A nanobody against the Fe-S cluster assembly protein HesB

The starting design is a nanobody of 123 residues directed at the Fe-S cluster assembly protein HesB from Nocardioides. It has no well-defined position on the target, so none of its contacts can be assigned with confidence. All structures and binding effects described here are predicted by computer, not measured.

The target sequence, which may be one domain of the protein: MFTLTHQAHEAVRQISSSGTTAEVPGLRISRRSDRPTFAVRRAAAPQEMDRVVEHDGARVYLAPIAALRFADSVLDVRTDQSGRLEFIVRDHDDD

The starting nanobody: ELQLVESGGGLVQAGGSLTVSCAASGFPIRSFLLGWSRQAPGKERELVAAINRKGRTLYADTVKGRFTISRDNAKNTLYLQMNSLKPEDTAMYYCAAERSGGGPNPLEDKEYWGQGTQVTVSG

Modelled complex:
Amino acid sequence: MFTLTHQAHEAVRQISSSGTTAEVPGLRISRRSDRPTFAVRRAAAPQEMDRVVEHDGARVYLAPIAALRFADSVLDVRTDQSGRLEFIVRDHDDD
Amino acid sequence: ELQLVESGGGLVQAGGSLTVSCAASGFPIRSFLLGWSRQAPGKERELVAAINRKGRTLYADTVKGRFTISRDNAKNTLYLQMNSLKPEDTAMYYCAAERSGGGPNPLEDKEYWGQGTQVTVSG
Repeated sequence: MFTLTHQAHEAVRQISSSGTTAEVPGLRISRRSDRPTFAVRRAAAPQEMDRVVEHDGARVYLAPIAALRFADSVLDVRTDQSGRLEFIVRDHDDD
Repeated sequence: ELQLVESGGGLVQAGGSLTVSCAASGFPIRSFLLGWSRQAPGKERELVAAINRKGRTLYADTVKGRFTISRDNAKNTLYLQMNSLKPEDTAMYYCAAERSGGGPNPLEDKEYWGQGTQVTVSG
């Protein structure tokens, strides 16, 4: 199943608790239509066909292709060289 | 080196069938997320079908029930069987493979593309 490290959980929980009371914020992972990479961004709500992964106030929204790709992956977060938070995904059930 | 080569495109009448193939070399396809995308002139490239390492599939709504993605791990080849073809299926069809678990961040793993094979549906 798709899971979060402690640091990723805290980062996503901040996202999920942000915004207005009318929103259901989460981190959305989707395939870009024009590029071979996945996009990771705050979403105000899940889209119709998203897989919703929710645990203790943290919400991740996986678009169908991302749900297919990352079914058993782990979401983590790190600080890049410029001090910005960067989400990463690791496969823990390779081979 | 990692290469993908599509073949099997051509001209077909509406209502007909066609299979396109993608031969991979330099890597075992069983370990990759594999897919077909297409691009018609003046339109954005769109995902047509995908298959993951465990054989689970995803189809665009516009092709569900008509197209079937499959793979032959022994031949290292990905297939797209296209039935009940329509003129709007006319496009360049691209095979893609995304390495799974090979890099430090799978969200930024490179997706490899072939050069494409043209499918033209007339009538």

Residues are numbered sequentially along each chain, not by an antibody scheme. Mutations are always in the nanobody, whose binding loops are CDR1, CDR2 and CDR3. Each design is made from and compared with the baseline, the best design so far, and its mutations are carried forward only if it ranks higher.

The first design, Asn52Arg/Pro106Glu, puts a positive charge in CDR2 and a negative one in CDR3, replacing residues whose partners are unknown. Predicted affinity for this variant goes down. It too lacks a reliable pose, so no contact explains the loss, and the starting design remains the baseline.

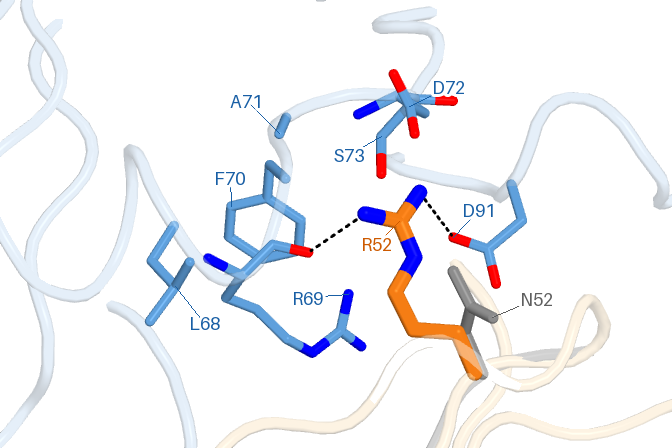
Asn52Arg near target Leu68, Arg69 and Asp72, with the old binder laid onto the new pose, the old side chain gray, the new one orange and target residues blue. Here and below, any dashes link polar atoms that lie close in one sampled model; the description keeps to bonds found in a majority of the models.

Arg53Ser replaces a long, charged CDR2 side chain, again without known partners, with a small polar one. The prediction is that binding stays about flat. The pose is still uncertain, and the arginine seems to contribute little in this background. The baseline keeps it.

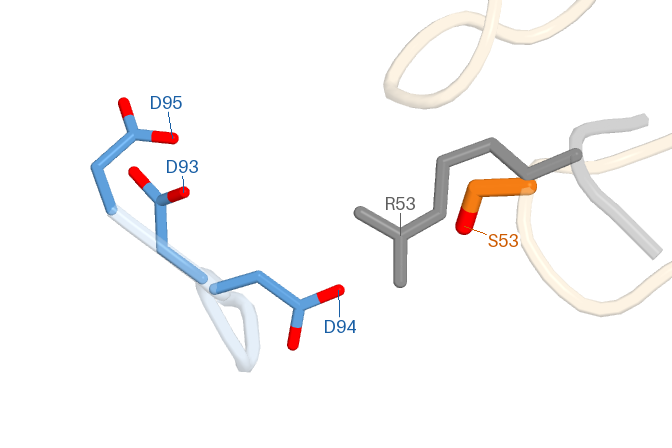
Arg53Ser beside target Asp93, Asp94 and Asp95.

Leu58Met/Glu111Tyr exchanges a branched CDR2 side chain for a flexible one and a CDR3 acid for an aromatic ring. After these mutations, the binder is expected to show a loss in affinity relative to the baseline. There is no dependable structure to interpret, and the two effects cannot be separated.

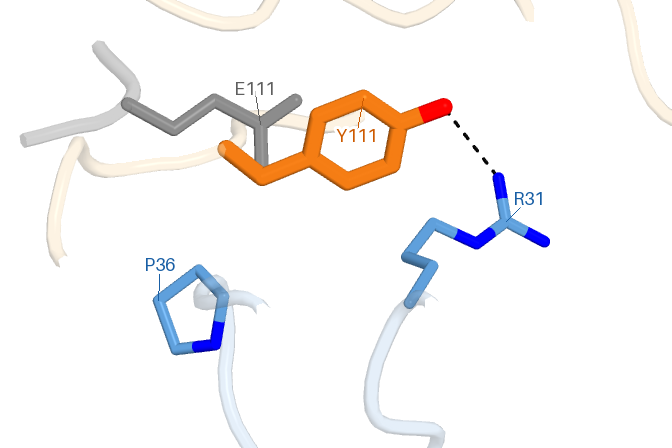
Glu111Tyr with target Arg31 and Pro36.

Leu58Ile/Leu107Ile moves the branch point of two leucines, in CDR2 and CDR3, closer to the backbone. This variant of the baseline is predicted to be a weaker binder. Its placement is unresolved, but since size and hydrophobicity hardly change, shape probably matters at one or both positions.

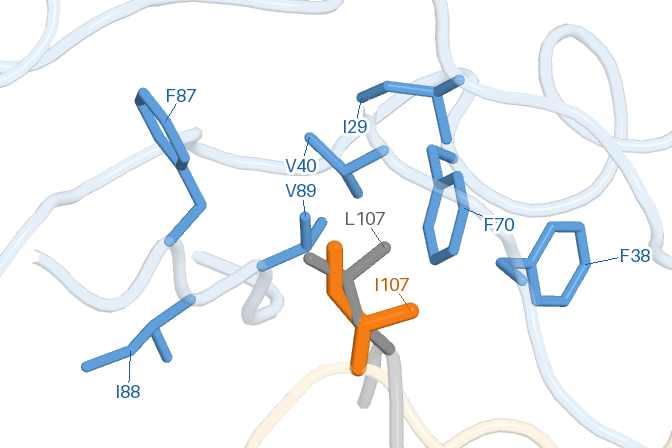
Leu107Ile among target Phe38, Val40, Phe70 and Val89.

Leu58Phe changes the CDR2 leucine alone, to a larger, flat ring. The variant is computed to lose affinity for the target. No trustworthy contacts show why, although the result suggests that extra hydrophobic bulk is not in itself useful here.

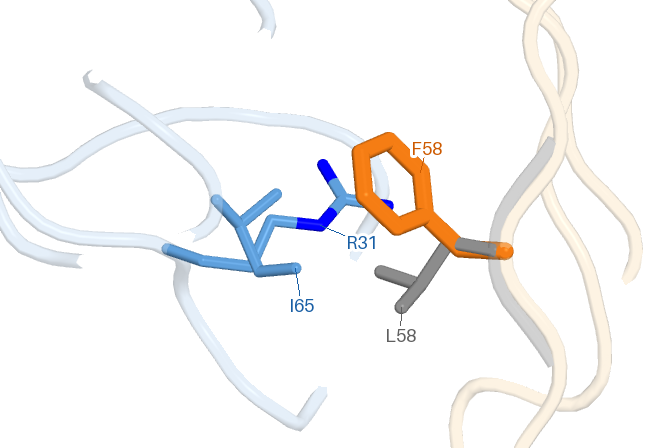
Leu58Phe with target Arg31 and Ile65, the old binder laid onto the new pose.

Lys54Arg/Gly102Val keeps a positive charge in CDR2 and gives a CDR3 glycine a branched side chain; neither old residue has assignable contacts. In this model, the pair appears to leave the binder better at binding the target, and it becomes the baseline. The complex now has a defined pose. Arg54 lies against target Asp72 and forms a salt bridge with it, while Val102 packs against target Phe38, Val40, Phe70 and Val89. Covering this hydrophobic patch, which glycine has no side chain to do, is a plausible source of the gain, but the arginine may share the credit.

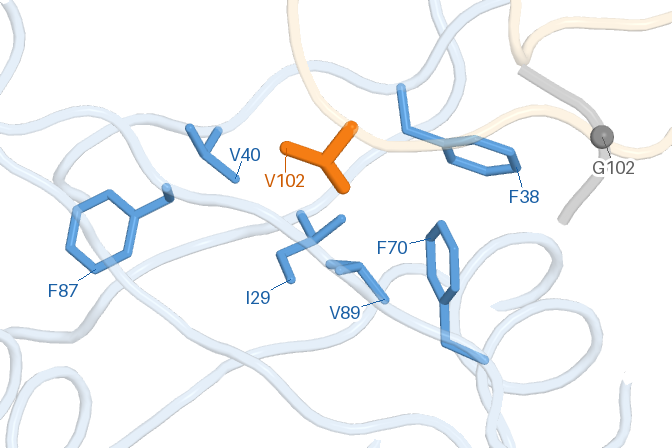
Gly102Val among target Phe38, Val40, Phe70 and Val89, the old binder laid onto the new pose.

Leu58Met/Gly101His alters a leucine resting on the target's helical Pro64 and Ile65, and a glycine whose backbone hydrogen-bonds to target Thr37. Predicted affinity falls sharply, and the pose is no longer defined. Histidine may crowd a close approach by CDR3, or methionine may fit the helix less well than leucine.

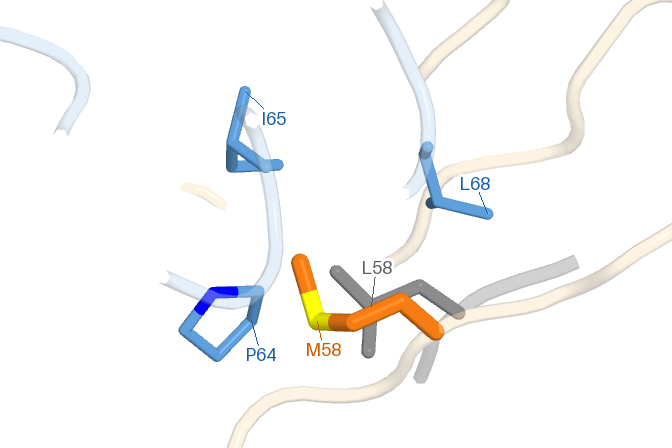
Leu58Met against target Pro64, Ile65 and Leu68.

Ala50Thr/Asn52Gly changes two CDR2 residues facing the same helix. Ala50 only grazes target Ile65 and Leu68, while Asn52 packs against that leucine and hydrogen-bonds to its backbone. The computed call is that binding is far down. No reliable pose remains. Glycine cannot make the side-chain hydrogen bond and threonine may be too bulky, so either could be responsible.

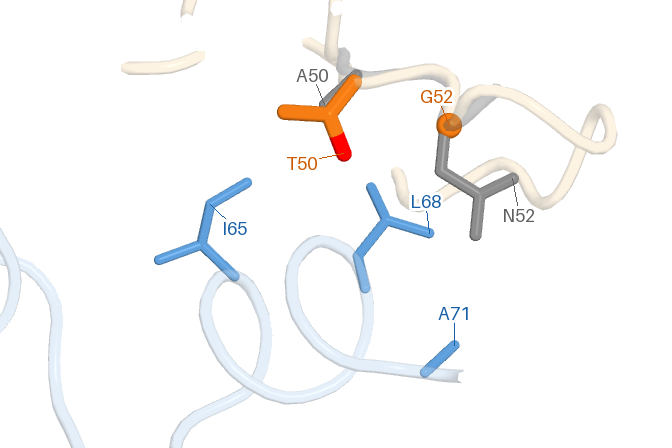
Asn52Gly and Ala50Thr near target Ile65, Leu68 and Ala71, the variant laid onto the baseline pose.

Leu33Ile reshapes a CDR1 residue that sits against target Ile65, Leu68 and Arg69. After this single mutation, the binder shows a large predicted loss in affinity and cannot be placed with confidence. The two residues are isomers, so the likely cause is geometry: branching next to the backbone may spoil the fit to the helix or disturb the nanobody's own loop.

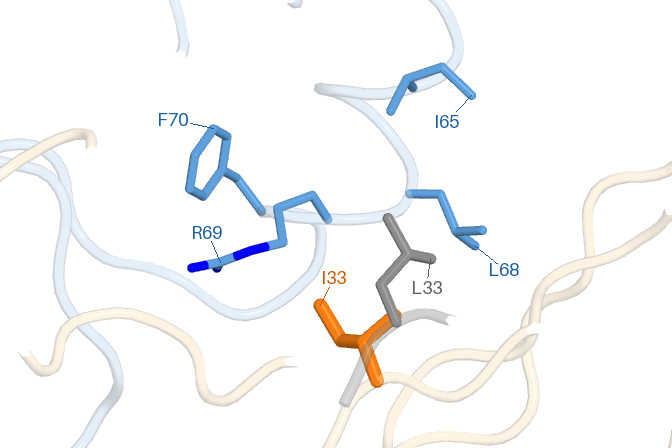
Leu33Ile with target Ile65, Leu68, Arg69 and Phe70.

Gly101Tyr places a large ring on the CDR3 glycine that bonds to target Thr37. The variant is expected to lose much of its affinity, and its pose is indeterminate. Together with the histidine design, this suggests that position 101 has little room or needs a backbone conformation that favors glycine.

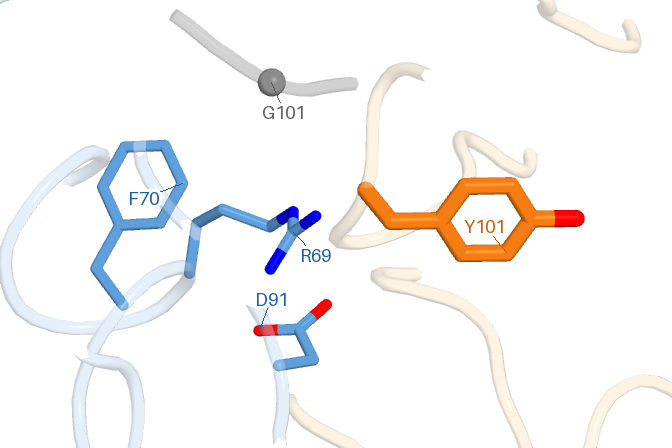
Gly101Tyr near target Arg69, Phe70 and Asp91, the variant laid onto the baseline pose.

Arg56Trp/Val102Ile replaces a CDR2 arginine lying near the like charge of target Arg51, and adds one carbon to the valine on the hydrophobic patch. In the model, the binder comes out better at binding the target, and both mutations enter the baseline. Trp56 rests on target Ala71. Ile102 keeps the valine's partners, reaches target Ala39 and makes a backbone-to-backbone hydrogen bond with target Val89. Elsewhere, binder Leu58 gains contact with target Leu68, while binder Arg54 stops packing against target Asp72 and binder Ser100 loses a hydrogen bond to the backbone of target Pro36. Relief of charge repulsion and fuller packing are both reasonable explanations.

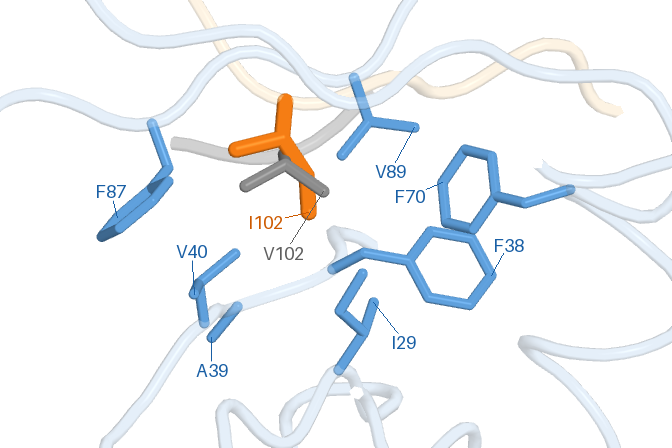
Val102Ile among target Phe38, Ala39, Val40, Phe70 and Val89.

Leu58Ile, now on its own, changes the leucine that covers target Pro64, Ile65 and Leu68. The variant is modelled as a weaker binder than the baseline. Isoleucine touches the same residues, but binder Leu33 loses target Ile65 and binder Ile102 loses target Ala39. A change of shape can apparently preserve local contacts while loosening others.

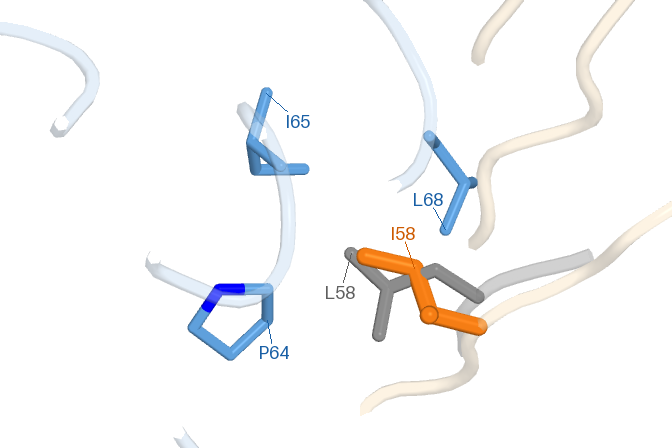
Leu58Ile against target Pro64, Ile65 and Leu68.

Leu33Gly/Arg99Asn removes the side chain lying on target Ile65, Leu68 and Arg69, and shortens a CDR3 arginine that just brushes target Arg69. Predicted affinity drops steeply, leaving no credible pose. Lost packing on the helix would agree with the sensitivity seen in Leu33Ile, though Arg99Asn may contribute.

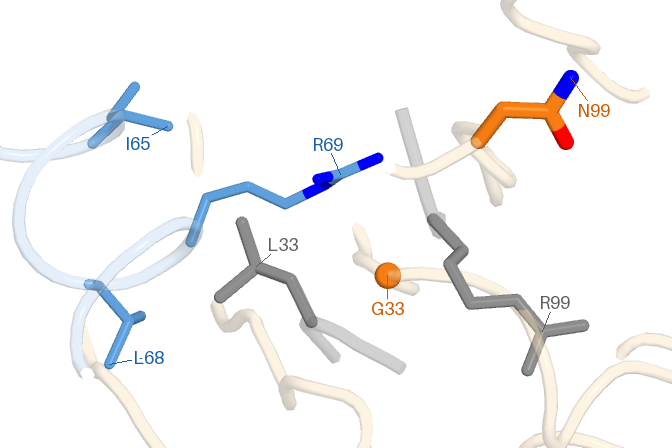
Leu33Gly and Arg99Asn with target Ile65, Leu68 and Arg69.

Glu111Ile puts a hydrophobic residue in place of a glutamate that forms a salt bridge with target Arg31 and leans on target Pro36. Here the prediction is that binding is up, and the mutation joins the baseline. Ile111 keeps the proline contact without the salt bridge, and the pose shifts. Binder Trp56 gains target Leu68, binder Ser100 trades its backbone hydrogen bond to target Arg69 for side-chain bonds to target Arg69 and Asp91, and binder Ile102 loses target Phe38 and Ala39. An aliphatic group may suit the proline ring, and the charge may be dispensable because binder Glu98 and Asp109 pair with target Arg31 in this design. The earlier tyrosine came with Leu58Met, so it offers no clean comparison.

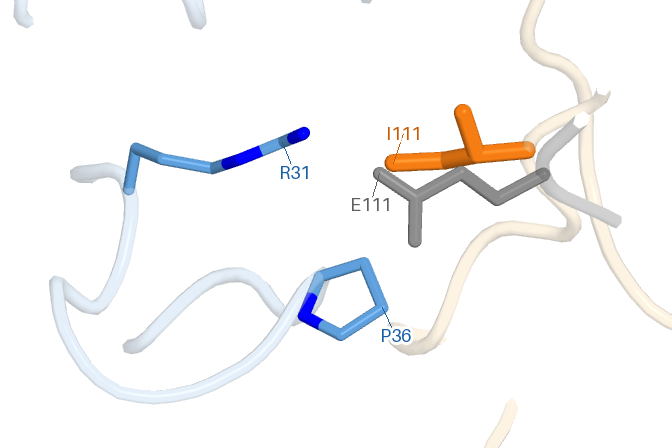
Glu111Ile with target Arg31 and Pro36.

Arg53Glu/Pro106Tyr reverses a charge paired with target Asp94 and replaces a proline that sits on target Ile88. After these mutations, the binder is predicted to show a severe loss in affinity, and it has no settled position. Glutamate may be repelled by the target's acidic tail, a penalty that the tolerated serine would not incur. Tyrosine may also disrupt a loop shape set by proline.

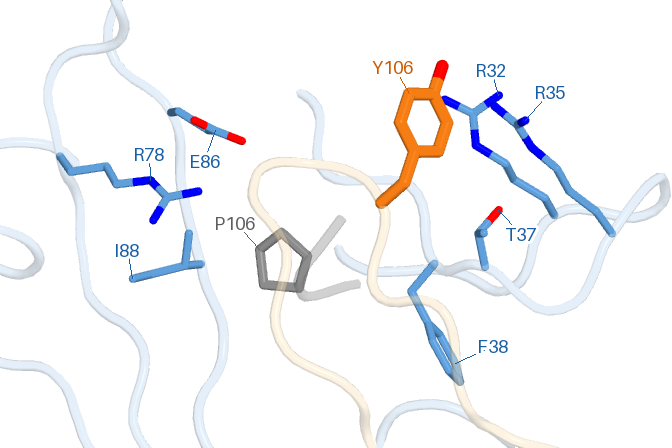
Pro106Tyr near target Phe38, Arg78, Glu86 and Ile88, the variant laid onto the baseline pose.

Arg54Gly/Trp56Asn replaces the arginine bridging to target Asp72 and the tryptophan lying across target Arg51, Leu68 and Ala71. The variant is computed to lose a great deal of affinity. Gly54 makes no consistent contact, and Asn56 only skims target Leu68. The pose shifts, separating binder Leu58 from that leucine and breaking the side-chain hydrogen bonds of binder Ser100. New CDR3 contacts with target Arg69 and Phe38 apparently cannot make up for a diminished CDR2 surface.

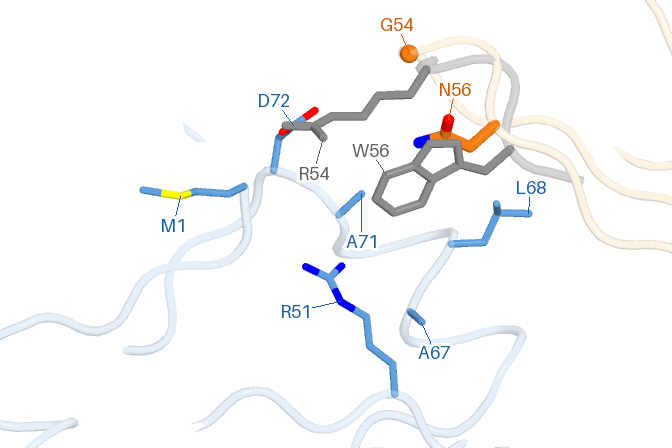
Trp56Asn and Arg54Gly with target Arg51, Leu68, Ala71 and Asp72.

Ser31Arg/Asp109Thr changes a CDR1 serine in slight contact with target Asp94 and a CDR3 aspartate that forms salt bridges with target Arg31 and Arg69. Relative to the baseline, this is a weaker predicted binder. The new arginine pairs with target Asp93 and Asp95. Thr109 retains a backbone hydrogen bond with target Pro36 and touches target Phe38, while the backbones of binder Leu107 and Glu108 gain bonds to target Thr37. Salt bridges to a probably mobile tail may be worth less than those the aspartate made, although neither mutation is tested alone.

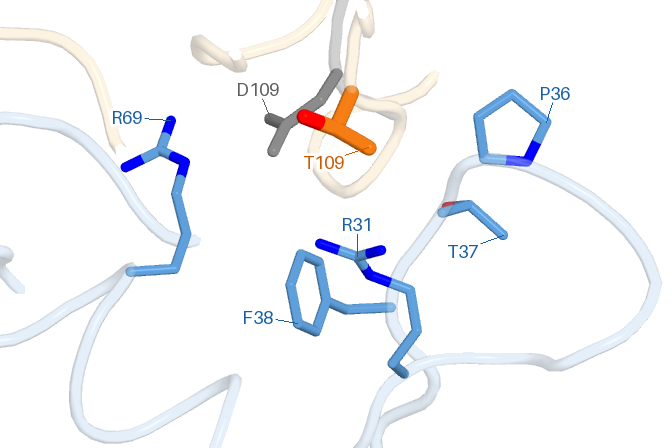
Asp109Thr among target Arg31, Pro36, Thr37, Phe38 and Arg69.

The best design of the series is Lys54Arg/Arg56Trp/Gly102Ile/Glu111Ile. It ranks far above the start in predicted binding and has a confidently modelled interface.

Its sequence: ELQLVESGGGLVQAGGSLTVSCAASGFPIRSFLLGWSRQAPGKERELVAAINRRGWTLYADTVKGRFTISRDNAKNTLYLQMNSLKPEDTAMYYCAAERSGIGPNPLEDKIYWGQGTQVTVSG

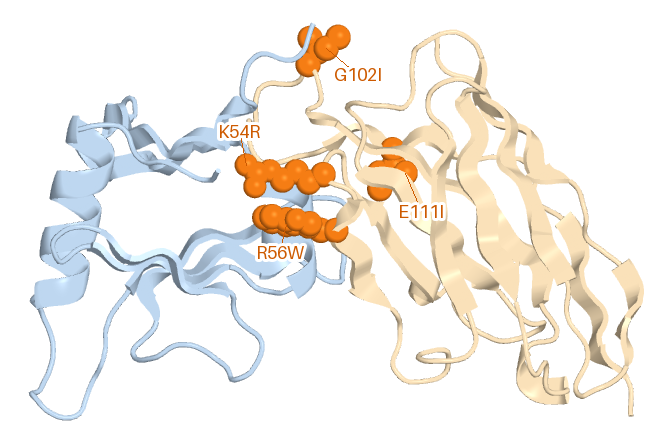
The whole final complex, with the target pale blue, the binder pale orange and the side chains that differ from the start as orange spheres.

The predictions favor a binder that covers two largely hydrophobic surfaces of this target. On the helix from Pro64 to Arg69 and the residues beside it, they favor leucine at binder positions 33 and 58, an asparagine at 52 that bonds to the target backbone, and a broad uncharged ring at 56. On the strands bearing target Phe38, Val40, Ile88 and Val89, binder Pro106 and Leu107 supply the packing. A branched aliphatic residue at 102 accompanies two of the gains, although its contacts recede in the final pose, and another is preferred at 111, against target Pro36.

Around these surfaces, the favored design matches charges. Binder Arg53 and Arg54 meet target Asp94 and Asp72, binder Glu98 and Asp109 meet target Arg31, and binder Asp109 and Ser100 engage target Arg69. The predictions argue against replacing leucine at 33 or 58, even with its isomer, and against a large side chain at 101. Less certainly, because the mutations come in pairs, they disfavor shrinking the side chains at 52, 54 and 56, placing an acid at 53, replacing the proline at 106 and giving up the acid at 109.